# Fitting a helical minibinder to a bacterial DUF4279 protein

This site on a bacterial DUF4279 domain-containing protein poses a problem of mixed chemistry. Its strands display glutamates alongside aromatic rings, and the surrounding loops add both hydrophobic and charged side chains. A binder has to cover the nonpolar surface while compensating any polar groups it takes away from water.

Target sequence: MLNNSIEVTFYMESNDYINMREIDKILNIKNAEFYSKGDLFTSPNKKVQFIIEHSYYSFGIDKEENLNEKINKIMQKIEDIKKNLNYIFKKYKLNKELIIYSWANDEATREYKISLKQIQLLSELGIELKIIHYNI

Starting minibinder, 83 residues: GEEAERAFELFLRVTETEAGRFVQQFLAAGADTSERSQRIFAAHFIEVGRKLSDEEVQLLADEFVENFGVDREFLAEVVARVR

A model of the two together, with the target as the first chain:
């Protein structure tokens, strides 16, 4: 269940309606998760419904055993689709974040590296880096 | 009861400010949520749960199972990690 780990997600969001299905057609990312503002979410057991309040689109890296490889893989994915991201970012006003989720179940120090080239790519695309550390 | 409502309100306040996306992702996928999303949910639940009494944690877990359809076995493992 929970090992010492890092998870990474690229996330983009707007307070406005954006047809995220059209963004998905452009990006064509397997297992992307997205909703447009105003979509009705219905829980799997159908007991809870609510209206999605923000348009969002996200994807991550499937399970990898090497913690640092997740950062490298998601950054490579972003670079691979850079032209499509530039097109989308010019067309839509989006908040854009690379989110690193970090936790440890012991007292060991955790570290990960974001290279200069990766920082330059994030900066060029206007993507903010967010780190969420869970104390568990 | 009143304790369950308080625990759920605390969880939602944290979710609304940081993890609205995470709650939507996890709940939308239900039991088929990716391992990544399940691990993020578990980490968040444990952090919140350690601020709550054992009774509040169990009531919150029951709410996720009964009303949101979260897998019972998965959530039982998460609850065990709160302690």
């Amino acid at each position: 269940m929970l090992n010492n780990s890092i998870e990474v997600t690229f996330y983009m969001e707007s307070n406005d309606y954006i047809n995220m299905r059209e963004i998905d057609k452009i990006l064509n990312i397997k297992n992307a998760e997205f909703y447009s503002k105003g979509d009705l979410f219905t829980s799997p057991n159908k007991k809870v419904q609510f209206i999605i309040e923000h348009s969002y689109y996200s994807f991550g890296i499937d399970k990898e055993e090497n913690l640092n490889e997740k950062i490298n893989k998601i950054m490579q994915k972003i670079e691979d689709i850079k032209k499509n991201l530039n097109y989308i970012f010019k067309k839509y006003k989006l908040n854009k974040e690379l989110i690193i989720y970090s936790w440890a179940n012991d007292e060991a120090t955790r570290e990960y590296k974001i290279s200069l080239k990766q920082i330059q790519l994030l900066s060029e695309l206007g993507i903010e880096l967010k780190i969420i550390h869970y104390n568990i | 009861g009143e304790e369950a409502e308080r625990a759920f309100e605390l969880f939602l306040r944290v979710t609304e400010t940081e993890a609205g996306r995470f709650v939507q992702q996890f709940l939308a996928a239900g039991a088929d949520t990716s391992e990544r999303s399940q691990r993020i949910f578990a980490a968040h639940f444990i952090e919140v749960g350690r601020k709550l009494s054992d009774e509040e944690v169990q009531l919150l877990a029951d709410e996720f199972v009964e009303n949101f359809g979260v897998d019972r076995e998965f959530l039982a493992e998460v609850v065990a990690r709160v302690r």

All structures and effects on binding described here come from computation, and none has been measured. Each mutant is built on the current lead, initially the starting design, and compared with it. Mutations always refer to the binder.

## The acidic strand face and flanking loop

R39Y+E66D+F68M is predicted to destabilize the complex severely. In the lead, binder R39 forms a salt bridge with target E7 and lies against L2 and W103. Binder E66 and F68 meet a target loop at N45 and V48, respectively. The mutant cannot be placed reliably, so the lost charge pairing is only one possible cause.

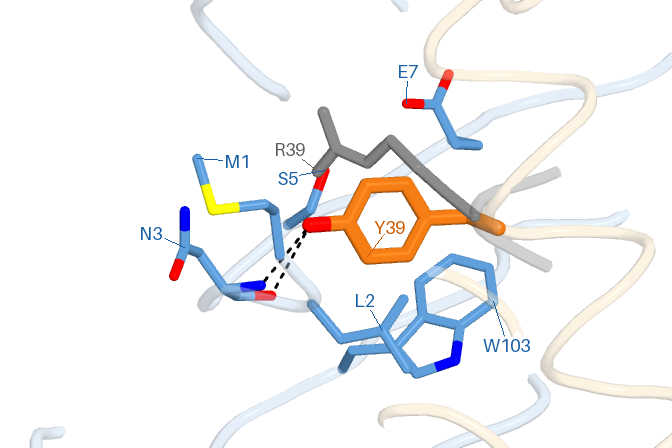
R39Y near target S5, E7 and W103, with the old side chain gray, the new one orange and target residues blue. Here and below, any dashes link polar atoms that lie close in one sampled model; only those that persist from model to model count as bonds in the text.

With F22R+Q38L+E63K, predicted binding is essentially unchanged. Binder F22 has no persistent contact, whereas R22 hydrogen-bonds to target Y11 and pairs with E13. Positions 38 and 63 stay disengaged. The added contacts bring no evident net benefit, and the starting design remains the lead.

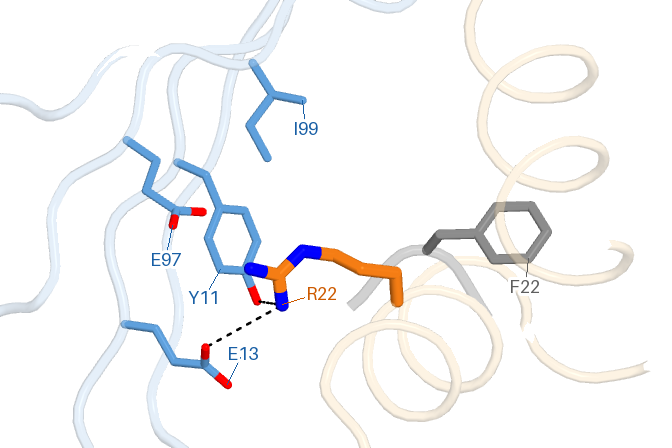
F22R beside target Y11, E13 and E97.

T15R+F22R is predicted to boost binding and becomes the current lead. Unlike the disengaged threonine, binder R15 forms a salt bridge with target E53 and a hydrogen bond to the I51 backbone. Binder R22 engages target Y11, E13 and E97. Long cationic side chains plausibly suit these acids. The previous mutant points toward R15 as the useful difference, although neither mutation is tested alone.

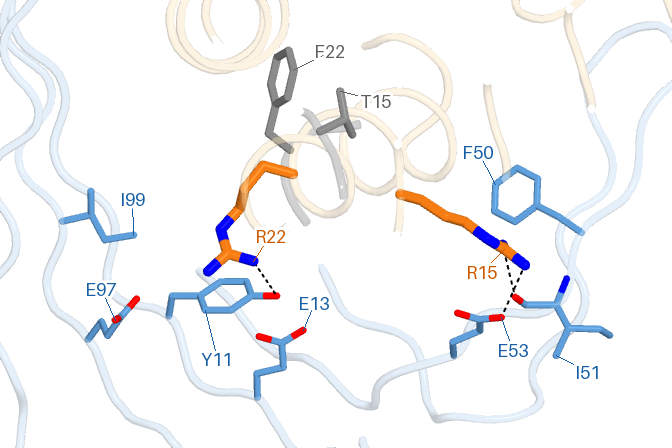
T15R and F22R with target Y11, E13, I51, E53 and E97.

## Helices 2 and 3 across the strands

R15K+R36L+A42S is expected to hurt binding greatly. In the lead, binder R36 lies across target E7, G60 and D62 and hydrogen-bonds to T9 and the V8 backbone, which a leucine side chain cannot do. The other mutations alter the partners of target E53 and L2. No dependable structure emerges to show which change matters.

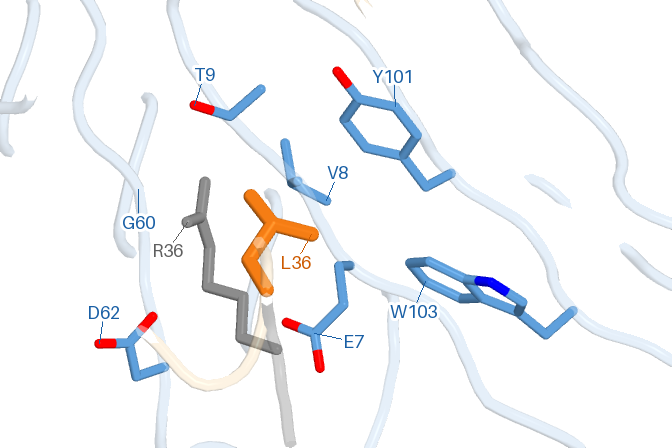
R36L among target E7, V8, T9, G60 and D62.

Predicted binding is sharply reduced for A28V+R36L+R39I. The lead's A28 touches target Y35 and F41, while its R36 and R39 cover an acidic area around target E7, D62 and E64. The mutant's placement is uncertain, but exchanging both arginines for hydrocarbon would be expected to leave those carboxylates poorly compensated.

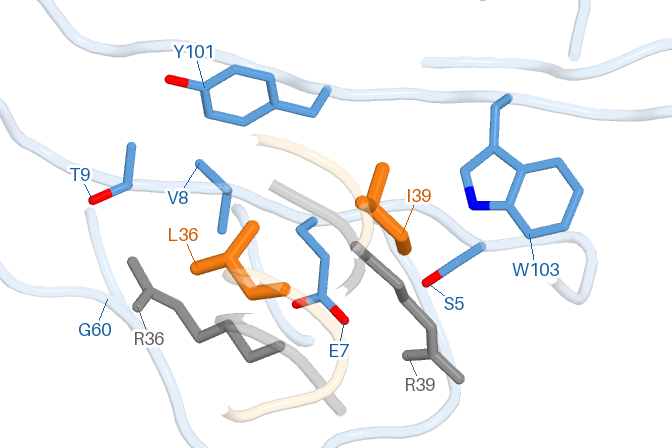
R36L and R39I near target S5, E7, T9 and W103.

R21S+R36H is predicted to diminish binding substantially. Binder R21 pairs with target E13 and rests on H54, whereas serine only grazes H54. Binder H36 hydrogen-bonds to target E7 but lacks arginine's bonds to V8 and T9. The salt bridge from binder R22 to target E13 also disappears. Polarity alone may not replace arginine's reach and charge.

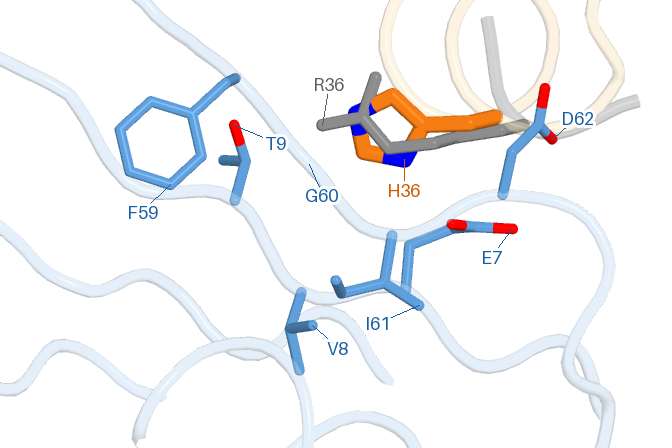
R36H beside target E7, V8, T9 and D62.

A28L+E66D is expected to hurt binding. Binder L28 keeps target F41 and reaches F50, but gives up alanine's packing and backbone hydrogen bond with Y35. The backbone of binder D66 bonds to target K47 as well as N45. Meanwhile, binder F8, F11 and R15 lose contacts with target V48, F50 and I51, respectively. This loosening of helix 1 may explain the result, and either mutation could cause it.

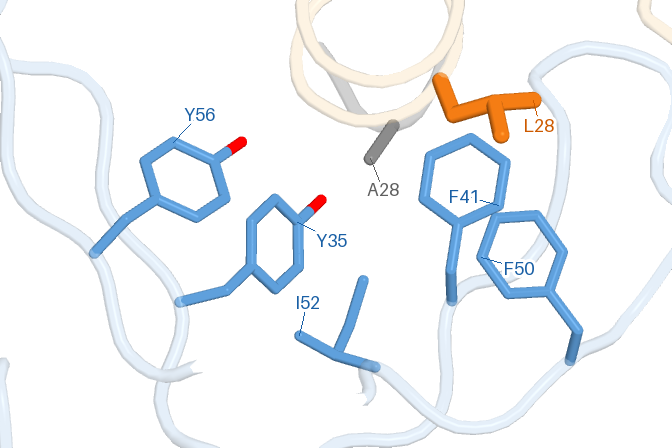
A28L among target Y35, F41, F50 and I52.

R36H+H44Y+E77Y is predicted to destabilize the complex strongly. It removes the arginine that bonds to target V8 and T9, enlarges the residue that bonds to target Y101, and changes one that only skims target M1 and L2. With no trustworthy model of the mutant, lost hydrogen bonds and crowding both remain possible explanations.

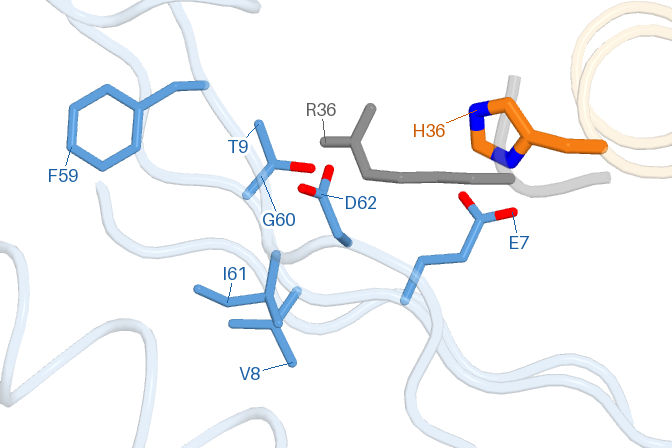
R36H with target V8, T9, G60 and D62.

## The hydrophobic patch and neighbouring strands

For E18D+F68R+R81K, predicted binding is greatly reduced. The lead's F68 nestles among target F41, S43, V48 and F50, a largely nonpolar setting where a charge would probably be costly. The other mutations shorten the partners of target K130 and L2 and may contribute. The mutant has no well-defined bound arrangement.

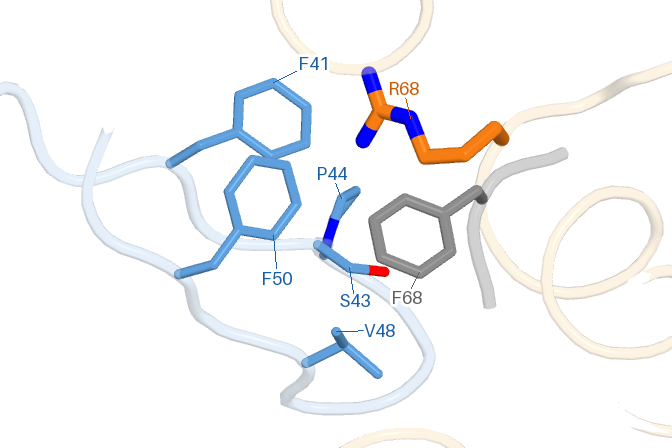
F68R near target F41, S43, V48 and F50.

R36I+E63D is expected to hurt binding severely, and its position on the target is unresolved. Binder E63 only brushes target V48, so suspicion falls mainly on position 36. Branched, nonpolar isoleucine cannot reproduce arginine's hydrogen bonds to target V8 and T9.

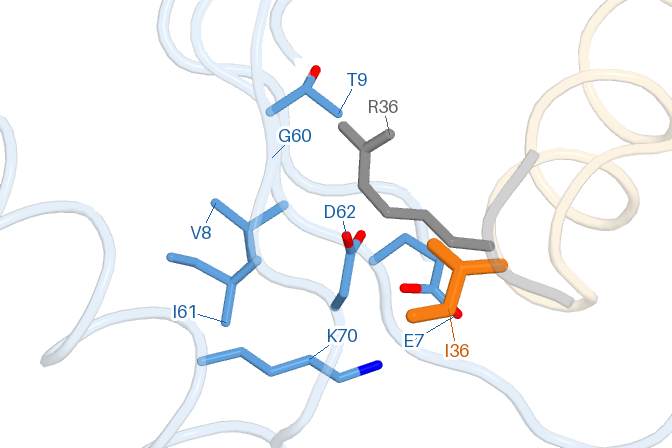
R36I beside target E7, V8, T9 and D62.

R22H+A28I+H44N is predicted to stabilize the complex, and all three mutations join R15 in the current lead. Binder I28 extends alanine's packing on target Y35 and F41 to F50 and I52, though the backbone bond to Y35 goes. Binder H22 stays against target Y11 without arginine's polar contacts, and binder N44 preserves the hydrogen bond to target Y101. Fuller hydrophobic coverage, including binder F8 on target F50, plausibly outweighs the losses.

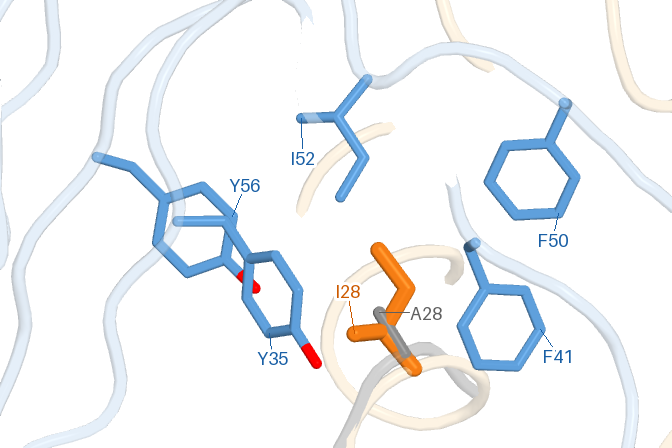
A28I among target Y35, F41, F50 and I52.

N44R+E66I+E77D is predicted to diminish binding sharply. Binder R44 rests on target Y101 without asparagine's hydrogen bond and brings positive charge close to target K130. Binder I66 makes a backbone bond to target N45, while position 77 remains peripheral. Repulsion and the lost bond at position 44 offer a likely, though unisolated, explanation.

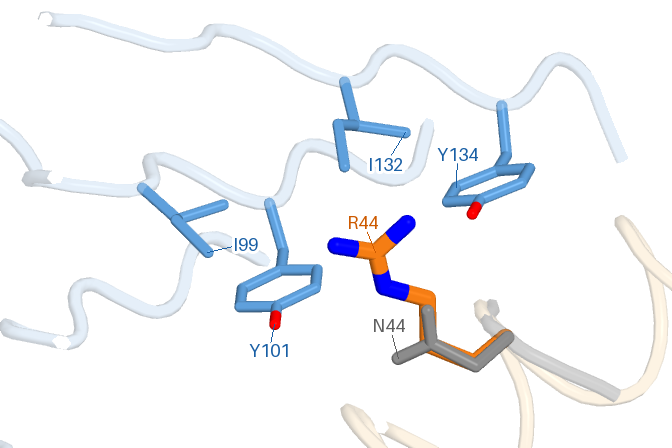
N44R near target I99, Y101 and Y134.

With H22E+R50V+F68P, predicted binding is drastically reduced, and no reliable complex is obtained. Proline removes the ring that meets target F41, V48 and F50 and could distort helix 4. Glutamate replaces the histidine on target Y11, in an already acidic neighbourhood. Binder R50 has no lasting contact to lose.

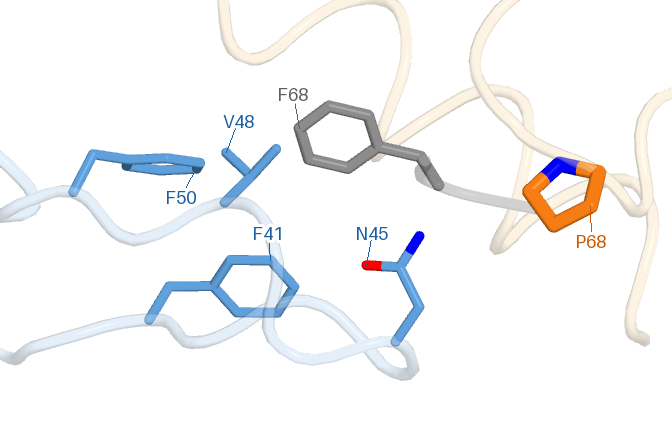
F68P laid onto the earlier design's pose, with target F41, N45, V48 and F50.

## The target's N-terminal strand and the loop opposite helix 4

A29Y+R39K+N67Q is predicted to destabilize the complex. Binder Y29 gains packing on target E33, F34 and Y35, and binder Q67 adds a backbone bond to target S43. Binder K39 retains the salt bridge to target E7. However, binder R36 loses its bond to the target V8 backbone. That loss may matter, as the local contacts do not explain the decline.

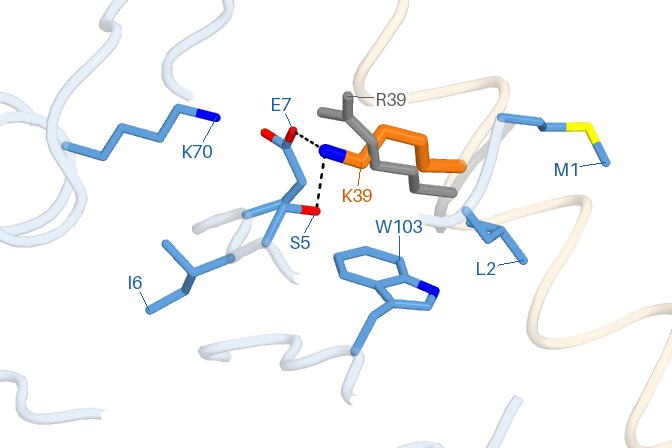
R39K beside target L2, S5, E7 and W103.

Predicted binding is reduced by Q24W+R39H+N67H. Binder W24 meets target F50, as glutamine does. Binder H39 trades the salt bridge with target E7 for a hydrogen bond, and binder H67 loses the bond to target N45 while gaining one to S43. Binder R36 again releases target V8, and binder F8 and I28 lose some packing. The cost may be spread across both polar and hydrophobic regions.

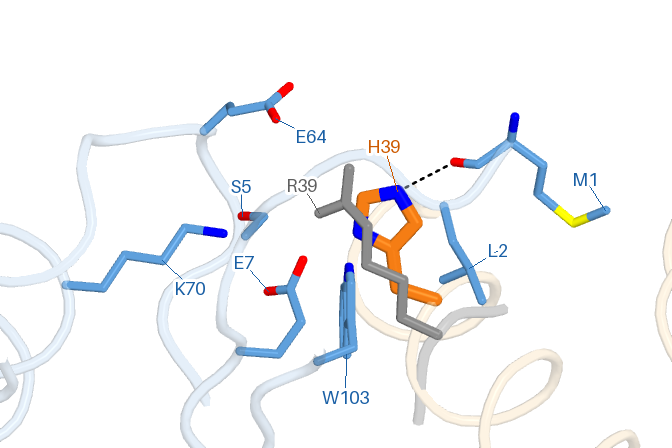
R39H near target M1, L2, E7 and W103.

E66D+N67E+F68L is expected to hurt binding greatly. Binder D66 and E67 make backbone bonds to target K47 and N45, respectively, but binder L68 reaches only target V48, leaving F41 and F50. Binder F8 and F11 also leave target F50, and binder R15 loses its salt bridge. Leucine may be too small to support this cluster, although the adjacent mutations could also disturb it.

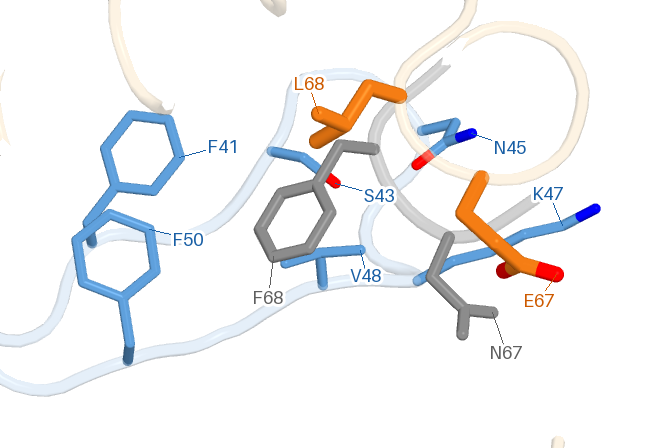
N67E and F68L with target F41, N45, V48 and F50.

## Aromatic surfaces under helices 2 and 3

E35F+A42W+A43M is predicted to destabilize the complex strongly. Binder F35 removes a like-charge approach to target E64 but finds no stable partner. Binder W42 and M43 both reach target W103 and I136, yet alanine 43's packing on target Y101 and backbone bond to Y134 disappear. Binder R36 also loses target V8. The added bulk may keep helix 3 from seating closely.

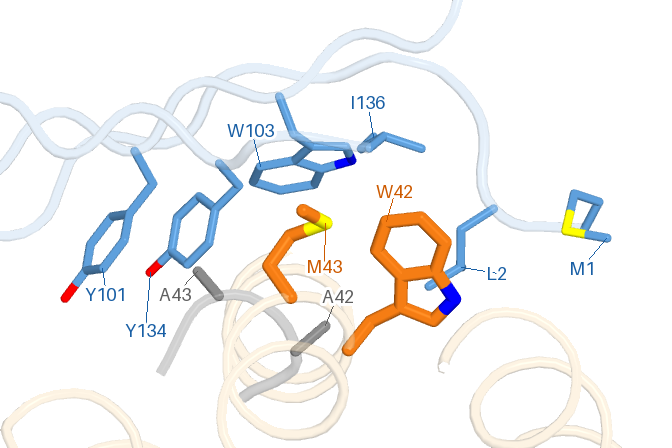
A42W and A43M among target L2, W103, Y134 and I136.

H22R+L27V is predicted to diminish binding. Binder R22 keeps histidine's contact with target Y11 and adds a salt bridge to E13, while position 27 only grazes target F41 with either side chain. These contacts do not account for the result.

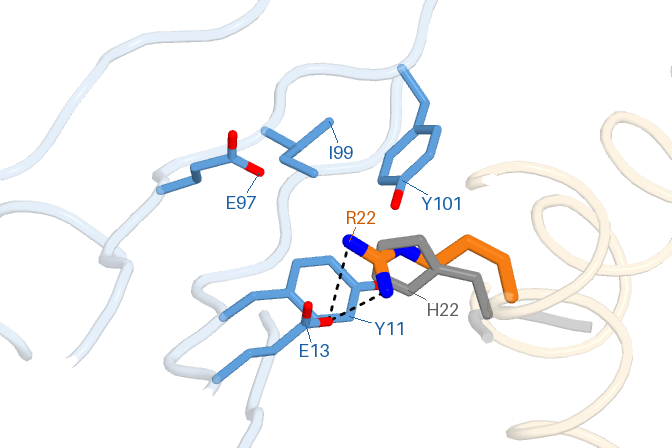
H22R beside target Y11, E13 and E97.

With H22R+I28L+E63F, predicted binding is improved, and all three mutations are kept. Binder L28 retains isoleucine's partners and adds target Y56. Binder F63 settles against target V48, which glutamate hardly reaches, and binder R22 lies on target Y11 without a salt bridge. Broader nonpolar packing is a reasonable explanation. Since L28 and R22 also occur in less favorable mutants, their value may depend on the accompanying changes.

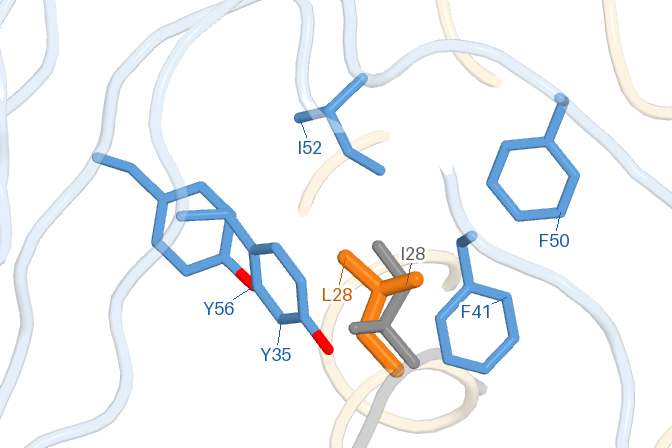
I28L among target Y35, F41, F50, I52 and Y56.

## The whole interface

This last mutant is the best design overall, with predicted binding far better than that of the starting design. Its net mutations are T15R+F22R+A28L+H44N+E63F.

Final sequence: GEEAERAFELFLRVRETEAGRRVQQFLLAGADTSERSQRIFAANFIEVGRKLSDEEVQLLADFFVENFGVDREFLAEVVARVR

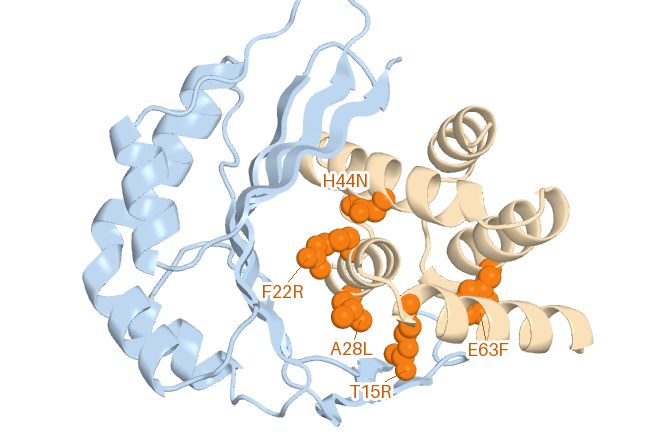
The final complex, with the target pale blue, the binder pale orange and side chains that differ from the start as orange spheres.

The predictions favor a binder that combines arginines over the target's acids with a fitted hydrophobic cluster, although every preference is inferred from mutations made in combination. Binder R36 reaches target E7, V8, T9 and D62, and every mutant replacing it fares far worse. Binder R39 pairs with target E7 and E64, and even the mutant carrying lysine there falls behind. Binder R15 and R21 extend the pairing to target E53 and E13. Position 22 is less demanding, with either histidine or arginine resting on target Y11.

Over target Y35, F41, V48, F50 and I52, the models favor leucine or isoleucine at binder position 28 and phenylalanine at 68, supported by phenylalanines at 8, 11 and 63. Against target Y101 and W103, they favor alanines at binder positions 42 and 43 and a compact hydrogen-bonding residue such as asparagine at 44.

The changes predicted to be best avoided are shorter or uncharged residues at 36 and 39, loss of the ring at 68, bulk at 42 and 43, and positive charge at 44 near target K130. Added contacts appear most useful when they leave the R36 hydrogen bonds and the packing around target F50 intact.